The site on this bacterial four-helix bundle protein poses a problem of mixed chemistry. Leucine, isoleucine and tryptophan side chains share a helical face with a serine hydroxyl and several charged groups, and a short loop lies alongside. A binder has to cover the greasy surface while compensating the polar groups for the water they lose.

The target sequence is: MPRYEELGVWQLANKLVMEVCRIVNQYPREATCNDLAIQMKGSAMGVAMNIAEGHSQQTLDEYRHFLEAAMNSLRDIILFLRISHQNQLINEASYNFLLKEYERVKCLVLSIVKWIENETNNSAIAA

The starting binder is a 121-residue nanobody (VHH): QVQLVESGGGLVQPGGSLRLSCAASGFTSSYYIMNWVRQPPGKGLEWVSGINSKAGITTYADSVEGRFTIIRDNDKKMVYLQMTSLKTEDTAVYYCARESIPPHIKHEYHEGQGTQVTVSS

Folding the sequences together gives this model.
């Protein structure tokens, strides 16, 4: 089965939490590298958790609020991936894979945010 | 099974126009957004435009608004991206992607194989 038929935006974000955990568990145990690893796990979990929490909301405005929080976590994990790569903590193949997958998640989240904005504006005009 | 097939890419000069097509089959839900996403050379994925399945509401990234138009043809099961005033920074592989939205309870994502657009003099 093609991978794309089995994935929703949450399923992708959740799979990436495990990939991030696997990668950062290999980081040196020095305090700076350990702090980065903790922050990367937190940001990866933040993406998945904010998407899931937003999906459970009853209003589009609440949904958008959580998706914007997910966008903040996406910015952070993408930055931490770049920092990890620049400091040779993650190899080129793993870096390119995680970066592309997180940017795919970012595109999907942004698509929904834009859709909600147009739905809210159209409802306000019709009122 | 959902299948998305992009076509219509090619080489075009700056200021030119091009129309991308996405043939879409196998849909099981009526609550979705059809998206265009692109990947410029050596860069990550960038969302371009979306159109929802119901009201035909269109959305655009700031970088393409006013130049690109997303169009849906339900009879032909096609989504198009009409691109005008093309710039060299529009050079990318363009992907058609389907995304579920509320009230759909399962988040599903599907993506085609992409079509290359090159804007160069």
């Amino acid at each position: 089965m093609p991978r794309y038929e089995e994935l929703g935006v949450w399923q992708l974000a959740n799979k990436l939490v495990m990939e991030v955990c696997r990668i950062v568990n290999q980081y040196p145990r020095e305090a700076t590298c350990n702090d980065l690893a903790i922050q990367m796990k937190g940001s990866a979990m933040g993406v998945a958790m904010n998407i899931a929490e937003g999906h459970s909301q009853q209003t589009l405005d609440e949904y958008r609020h959580f998706l914007e929080a997910a966008m903040n976590s996406l910015r952070d994990i993408i930055l931490f991936l770049r920092i990890s790569h620049q400091n040779q903590l993650i190899n080129e193949a793993s870096y390119n894979f995680l970066l592309k997958e997180y940017e795919r998640v970012k595109c999907l989240v942004l698509s929904i945010v834009k859709w909600i904005e147009n739905e809210t504006n159209n409802s306000a005009i019709a009122a | 099974q959902v299948q998305l097939v992009e076509s219509g890419g090619g080489l075009v000069q700056p200021g030119g126009s091009l129309r991308l097509s996405c043939a879409a089959s196998g849909f099981t839900s009526s609550y979705y957004i059809m998206n265009w996403v692109r990947q410029p050379p050596g860069k990550g994925l960038e969302w371009v435009s979306g159109i929802n399945s119901k009201a035909g509401i269109t959305t655009y990234a700031d970088s393409v608004e006013g130049r690109f138009t997303i169009i849906r043809d339900n009879d032909k099961k096609m989504v198009y991206l009409q691109m005008t005033s093309l710039k060299t920074e529009d050079t990318a592989v363009y992907y058609c992607a389907r995304e579920s939205i509320p009230p759909h309870i399962k988040h599903e994502y599907h993506e085609g194989q992409g079509t290359q657009v090159t804007v160069s003099s």

Every structure here is a computational model, and every gain, loss or tie in binding is likewise an estimate, not a measurement. Numbering runs sequentially along each chain and follows no antibody scheme. Each variant is built on the template, meaning the best design so far, which at first is the starting nanobody.

The first variant is E99Y. The binder's Glu99 lies against the target's Leu108 and Ile112 and hydrogen-bonds to its Ser111. With E99Y in place, predicted binding is far weaker than for the template. The variant cannot be docked with confidence, so its contacts are unknown. A rigid phenol ring probably cannot reach the serine hydroxyl within the space that glutamate occupies.

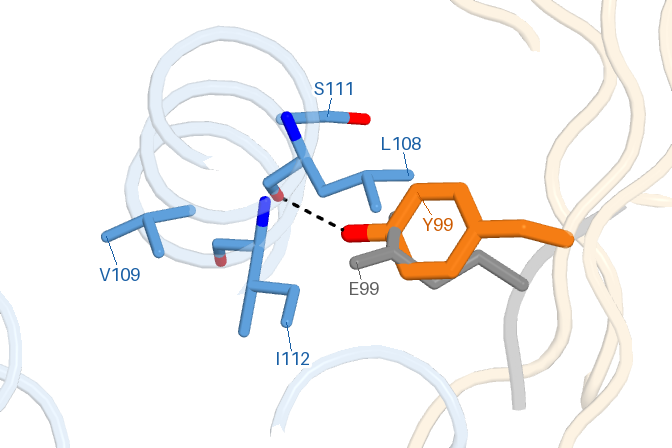
E99Y is shown with the old side chain in gray, the new one in orange, and target residues Leu108, Ser111 and Ile112 in blue. Throughout, dashed lines are the polar contacts of just the one model drawn; the description keeps to bonds found in a majority of the models.

H104Y changes a binder histidine that only grazes the target's His55. Honestly, the mutant looks like a step backward in the prediction. No reliable binding geometry emerges, and so light an original contact does not explain the loss.

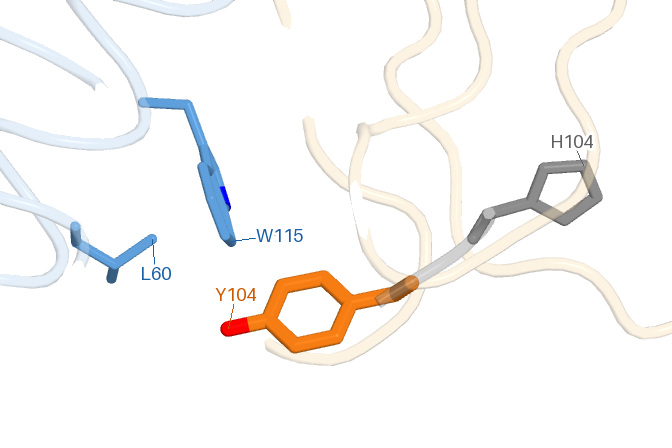
H104Y is shown with target residues Leu60 and Trp115.

Y109Q replaces the binder's Tyr109, which rests on the target's Arg104 and Leu108 and shares a backbone hydrogen bond with its Leu7. The predicted effect is that binding gets much weaker. The variant's placement is uncertain. Glutamine offers the same backbone groups, so the likelier cause is the missing ring, a broad surface suited to lying against leucine and arginine.

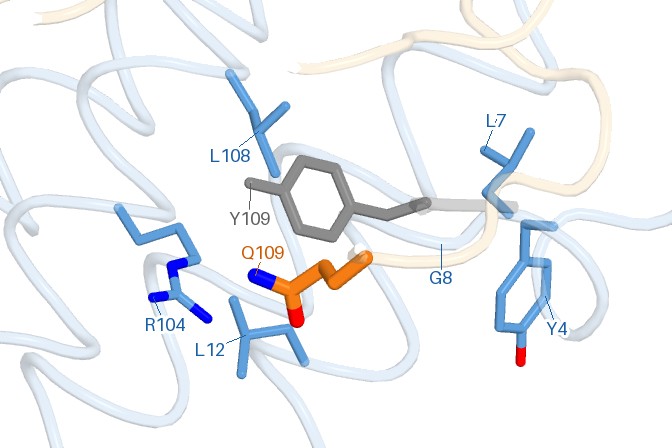
Y109Q is shown with target residues Leu7, Arg104 and Leu108.

N35S shortens the binder's Asn35, a hydrogen-bond partner of the target's Ser111. The sequence containing N35S is predicted to bind far more loosely than the template. The model settles on no dependable complex. Serine is still polar, but it may be too short to span the gap that the amide bridges.

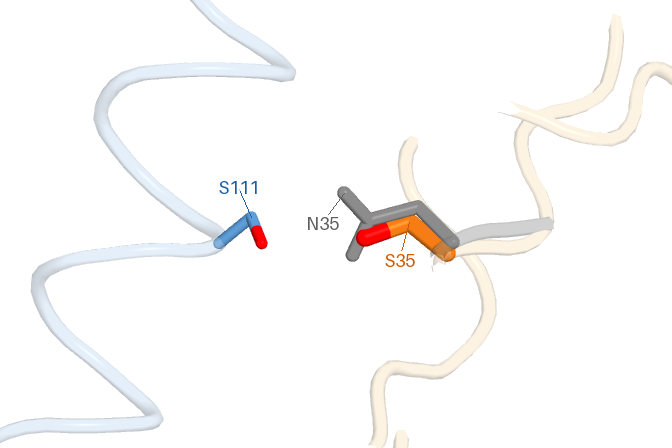
N35S is laid onto the template's pose, with the target's Ser111 drawn.

E99Y returns, now paired with H107W. The binder's Glu99 meets the target's Leu108, Ser111 and Ile112. The binder's His107 touches and hydrogen-bonds to the target's Gly8 and His55, the glycine bond running backbone to backbone. Relative to the template, the pair is expected to bind much worse. No new contacts can be assigned. E99Y already causes a large predicted loss alone, so this variant says little about the tryptophan.

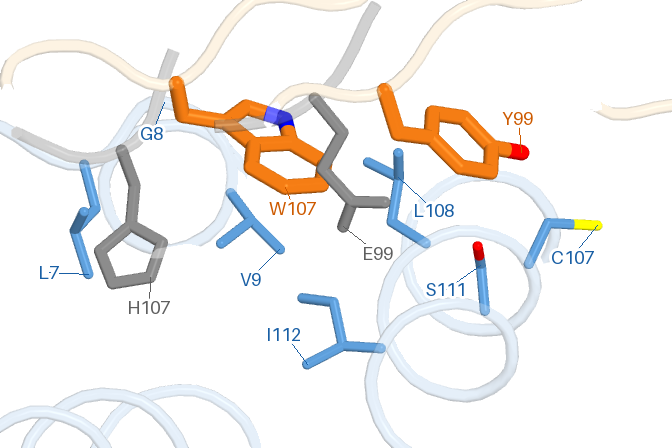
H107W and E99Y are shown with target residues Gly8, Leu108, Ser111 and Ile112.

E108Y puts a ring in place of the binder's Glu108, which brushes Leu7 and Gly8 in the target's loop. With E108Y in place, computed binding is far weaker than for the template. The complex is too uncertain to read, and the faint original contacts do not account for so large a drop. One possibility is that a bulky aromatic group reshapes the binder loop that carries His107 and Tyr109.

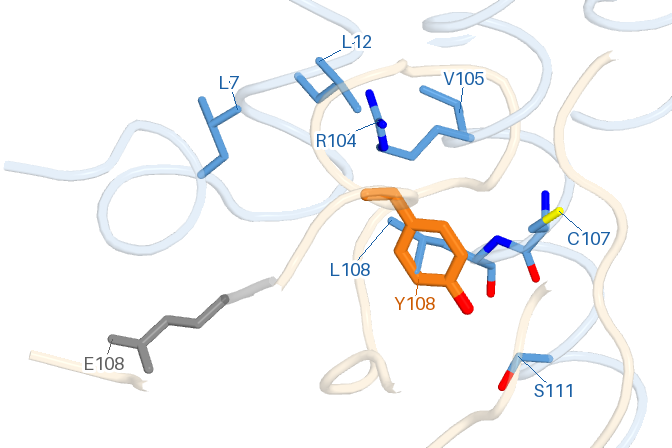
E108Y is overlaid on the template's pose, with target residues Leu7, Arg104 and Leu108.

I101M and Y109H come together. The binder's Ile101 sits against the target's Trp115, while Tyr109 covers the target's Arg104 and Leu108 and bonds to the backbone of its Leu7. Frankly, this mutant looks like a long step backward in predicted binding. It has no trustworthy docking arrangement. The result fits the need for tyrosine's broad ring suggested by Y109Q, but the more flexible methionine could also contribute.

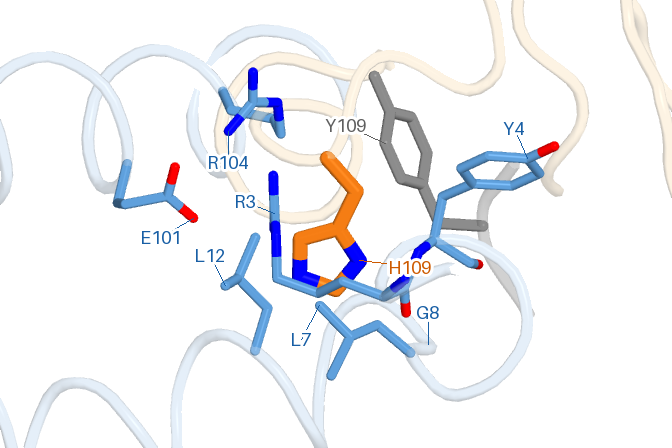
Y109H is laid onto the template's pose, with target residues Tyr4, Leu7 and Arg104.

T59D and Y109L alter the binder's Thr59, which leans on the target's Lys114, and again the tyrosine beside the target's Leu7, Arg104 and Leu108. The expected effect is that binding gets much weaker. The model cannot place the binder securely, so there is no evidence of a salt bridge from the new aspartate to the lysine. Losing the tyrosine ring may be enough to explain this, though the two mutations cannot be separated.

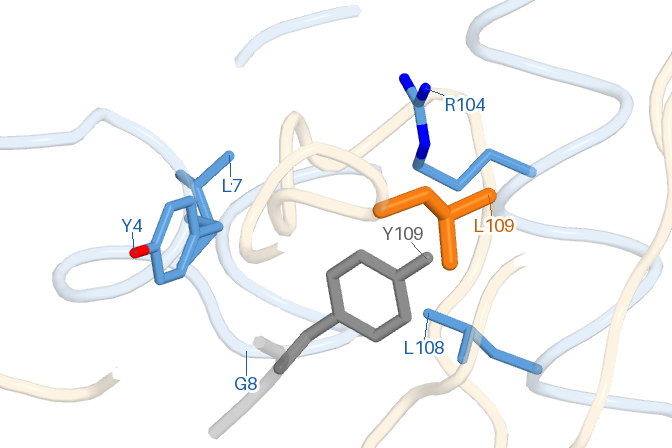
Y109L is overlaid on the template's pose, with target residues Leu7, Arg104 and Leu108.

I33F and H107W enlarge two binder residues: Ile33, which contacts the target's Trp115, and His107, which engages the target's Gly8 and His55. The sequence containing both is computed to bind far more loosely than the template. Its orientation on the target is unresolved. Crowding at either position is plausible, but neither mutation is tested alone.

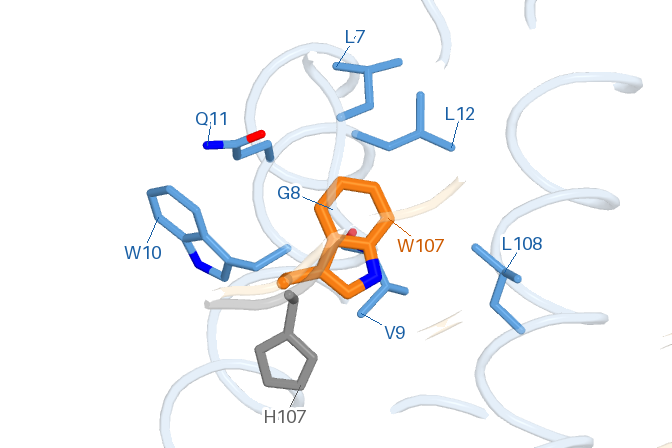
H107W is laid onto the template's pose, with target residues Leu7, Gly8 and Val9.

N35I trades the binder amide that bonds to the target's Ser111 for a branched hydrocarbon. Relative to the template, N35I is predicted to bind worse. No firm pose results. Isoleucine is roughly the size of asparagine but cannot partner a hydroxyl, so together with N35S this suggests that both reach and polarity matter. The contacts do not explain why isoleucine costs less than serine.

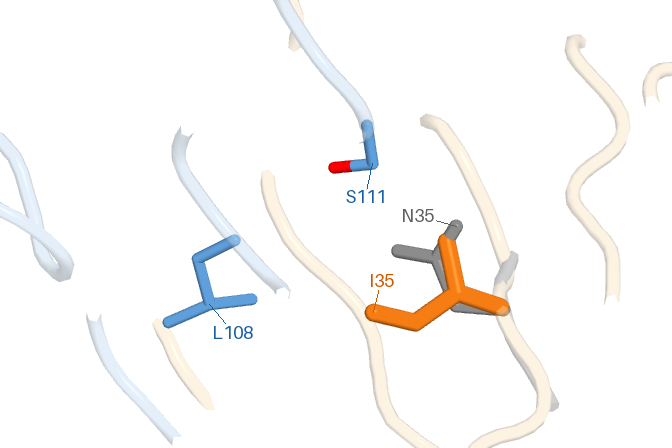
N35I is shown with target residues Leu108 and Ser111.

H107Y and E108Q change neighbors in the binder. His107 hydrogen-bonds to the target's Gly8 and His55, and Glu108 skims the target's Leu7 and Gly8. With both mutations in place, predicted binding is about the same as for the template, so neither is carried forward. Tyr107 keeps the backbone bond to Gly8 and lies against the target's Gly8, Val9 and His55, but the hydrogen bond to His55 is gone. Gln108 now rests on the target's Glu6. The added packing may offset the lost bond.

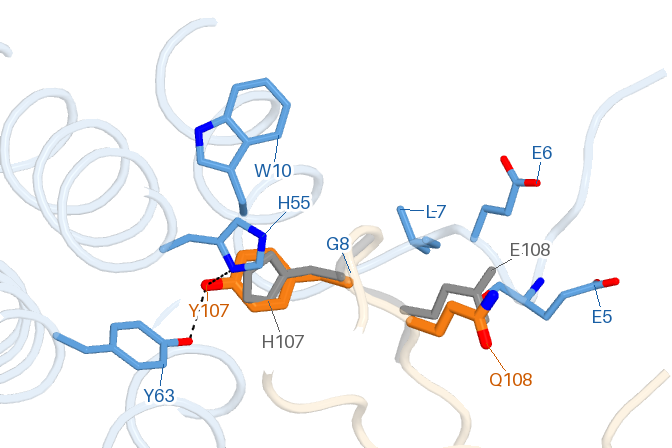
H107Y and E108Q are shown with target residues Glu6, Leu7, Gly8 and His55.

N52S trims the binder's Asn52, which lies against the target's Trp115. Honestly, the modelled mutant looks like a step backward. Its contacts cannot be read with confidence. The shorter serine probably leaves part of the indole ring uncovered.

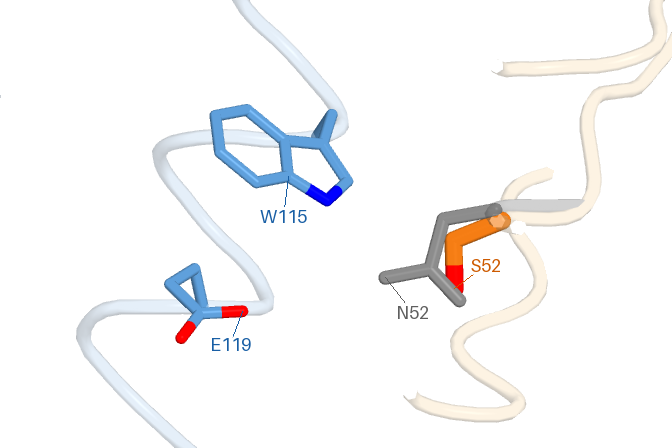
N52S is shown with target residues Trp115 and Glu119.

H107R replaces the binder histidine that bonds to the target's Gly8 and His55. The likely effect, as computed, is that binding gets much weaker. No convincing complex forms in the model. Since tyrosine is tolerated here alongside E108Q, the position may suit a mostly neutral ring better than a long, flexible, positively charged chain.

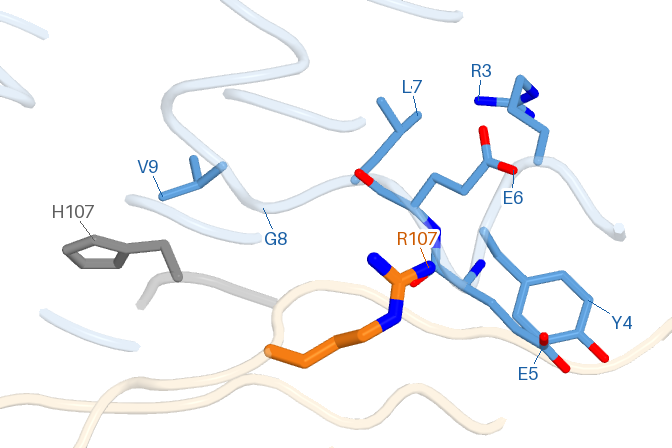
H107R is overlaid on the template's pose, with target residues Glu5, Glu6, Leu7 and Gly8.

E99M removes the binder carboxylate that bonds to the target's Ser111, next to its Leu108 and Ile112. The sequence containing E99M is expected to bind far more loosely than the template. Where it would sit is unclear. Methionine has about the length of glutamate and should suit those greasy neighbors, so the loss points to the carboxylate itself as the important feature.

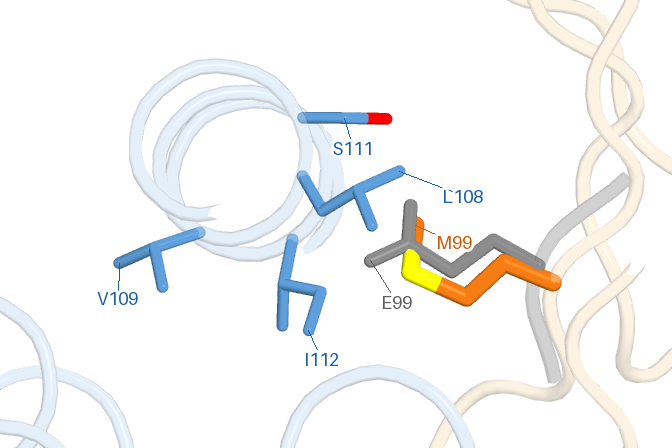
E99M is shown with target residues Leu108, Ser111 and Ile112.

E99R and I101L reverse the binder's charge beside the target's Leu108, Ser111 and Ile112, and shift the branching of a side chain on the target's Trp115. Relative to the template, the pair is predicted to bind much worse. There is no dependable geometry to inspect. Arginine cannot accept a hydrogen bond as glutamate does, which fits the other losses at this position, although the leucine's share is unknown.

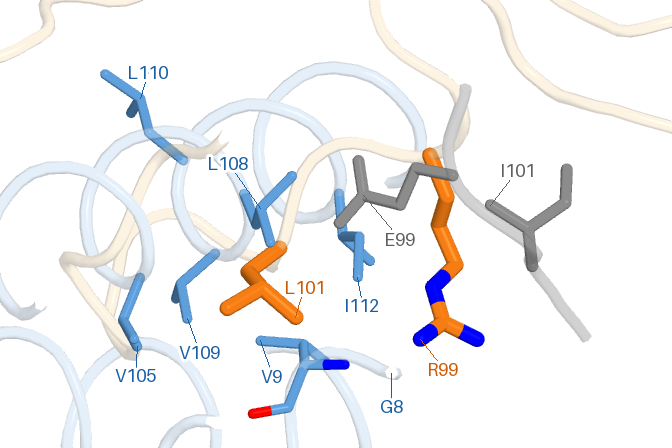
E99R and I101L are laid onto the template's pose, with target residues Leu108, Val109 and Ile112.

T59S and E108D each remove one carbon from a binder side chain. Thr59 leans on the target's Lys114, and Glu108 lightly meets the target's Leu7 and Gly8. With both in place, predicted binding is stronger, and this variant becomes the template. Ser59 makes only glancing contact with the target's Lys114 and Asn118, as does Asp108 with the target's Glu6, Leu7 and Gly8. These contacts do not explain the gain, and neither mutation can be credited alone. Smaller side chains of unchanged chemistry may let the surrounding interface settle more comfortably.

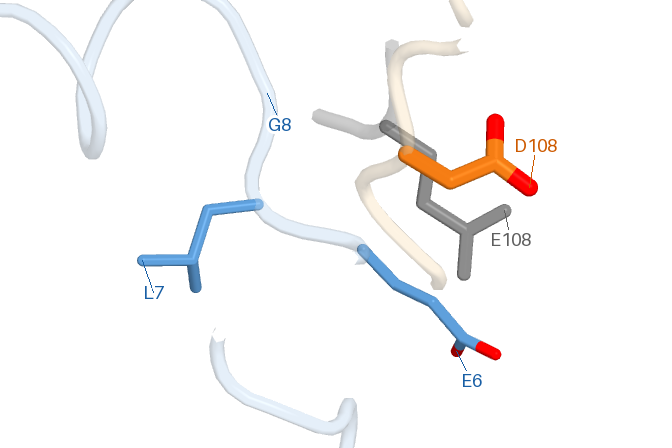
E108D is shown with target residues Glu6, Leu7 and Gly8.

N35L, made on the template carrying Ser59 and Asp108, replaces the binder asparagine that bonds to the target's Ser111. Frankly, the mutant looks like a large step backward in computed binding. The model offers no secure placement. As with isoleucine, a hydrocarbon here probably covers the serine hydroxyl without giving it a partner.

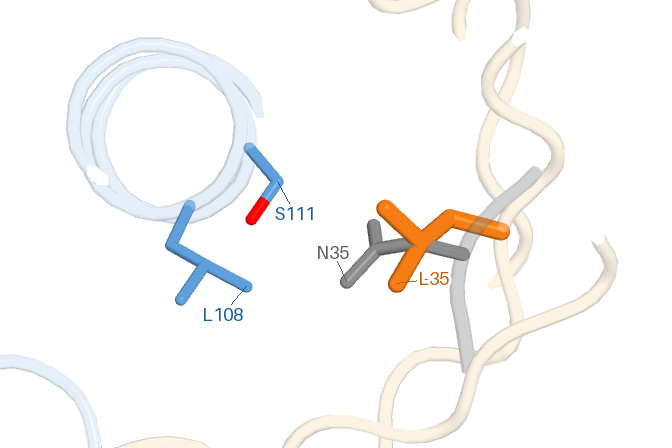
N35L is shown with target residues Leu108 and Ser111.

N52D turns the amide of the binder's Asn52, which rests on the target's Trp115, into a carboxylate of nearly the same shape. The predicted effect is that binding gets stronger, and the mutation joins the template. Asp52 still lies against Trp115 and now hydrogen-bonds to it. Elsewhere, the binder's Ser59 gains hydrogen bonds to the target's Asn118 and to the backbone of its Lys114. Aspartate keeps the reach that serine lacks and is a good acceptor for the indole NH. These gains apparently outweigh the cost of placing a negative charge near the target's Glu119.

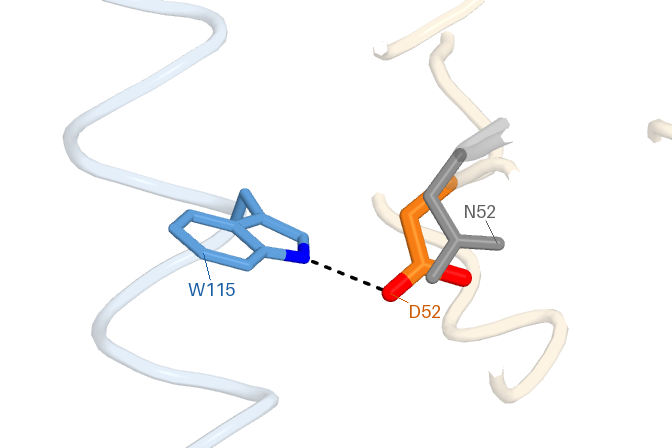
N52D is shown with the target's Trp115.

The best design overall carries N52D, T59S and E108D. It is predicted to bind far better than the starting nanobody, with moderate confidence in the modelled interface.

Its sequence is: QVQLVESGGGLVQPGGSLRLSCAASGFTSSYYIMNWVRQPPGKGLEWVSGIDSKAGITSYADSVEGRFTIIRDNDKKMVYLQMTSLKTEDTAVYYCARESIPPHIKHDYHEGQGTQVTVSS

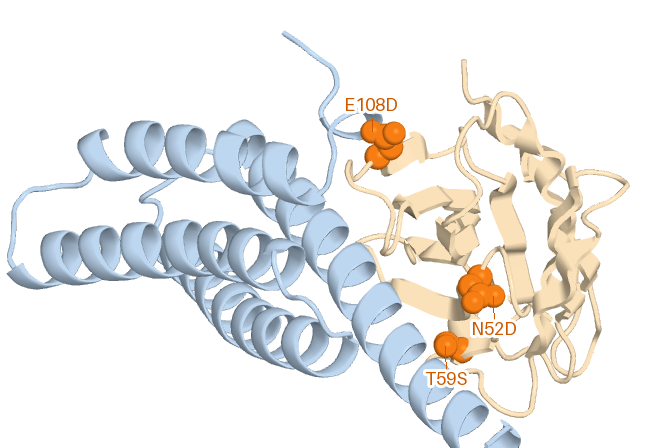
The whole final complex is shown with the target in pale blue, the binder in pale orange, and the side chains changed by N52D, T59S and E108D as orange spheres.

Against this target, the predictions favor well-placed polar groups set among packing contacts. The target's Ser111 is best served by the binder's Asn35 and Glu99, which both hydrogen-bond to it. Every replacement tried at either position lowers predicted binding. Around the target's Trp115, the favored arrangement is an aspartate at binder position 52 to accept a hydrogen bond, with Ile33, Ile57 and Ile101 covering the ring, although those isoleucines are not tested individually.

Toward the target's loop, the predictions favor tyrosine at binder position 109, lying over the target's Arg104 and Leu108, and a modest ring at binder position 107, facing the target's His55. The short polar residues Ser59 and Asp108 are favored as a pair. The binder's Val37, Leu45 and Trp47 add packing along the helix, and its Glu111 forms a salt bridge with the target's Arg104, but no variant probes them. The changes to avoid, by these estimates, are shortening binder position 35 or 52, making 35 or 99 hydrophobic, removing the ring at 109, and placing arginine at 107 or a bulky aromatic at 108.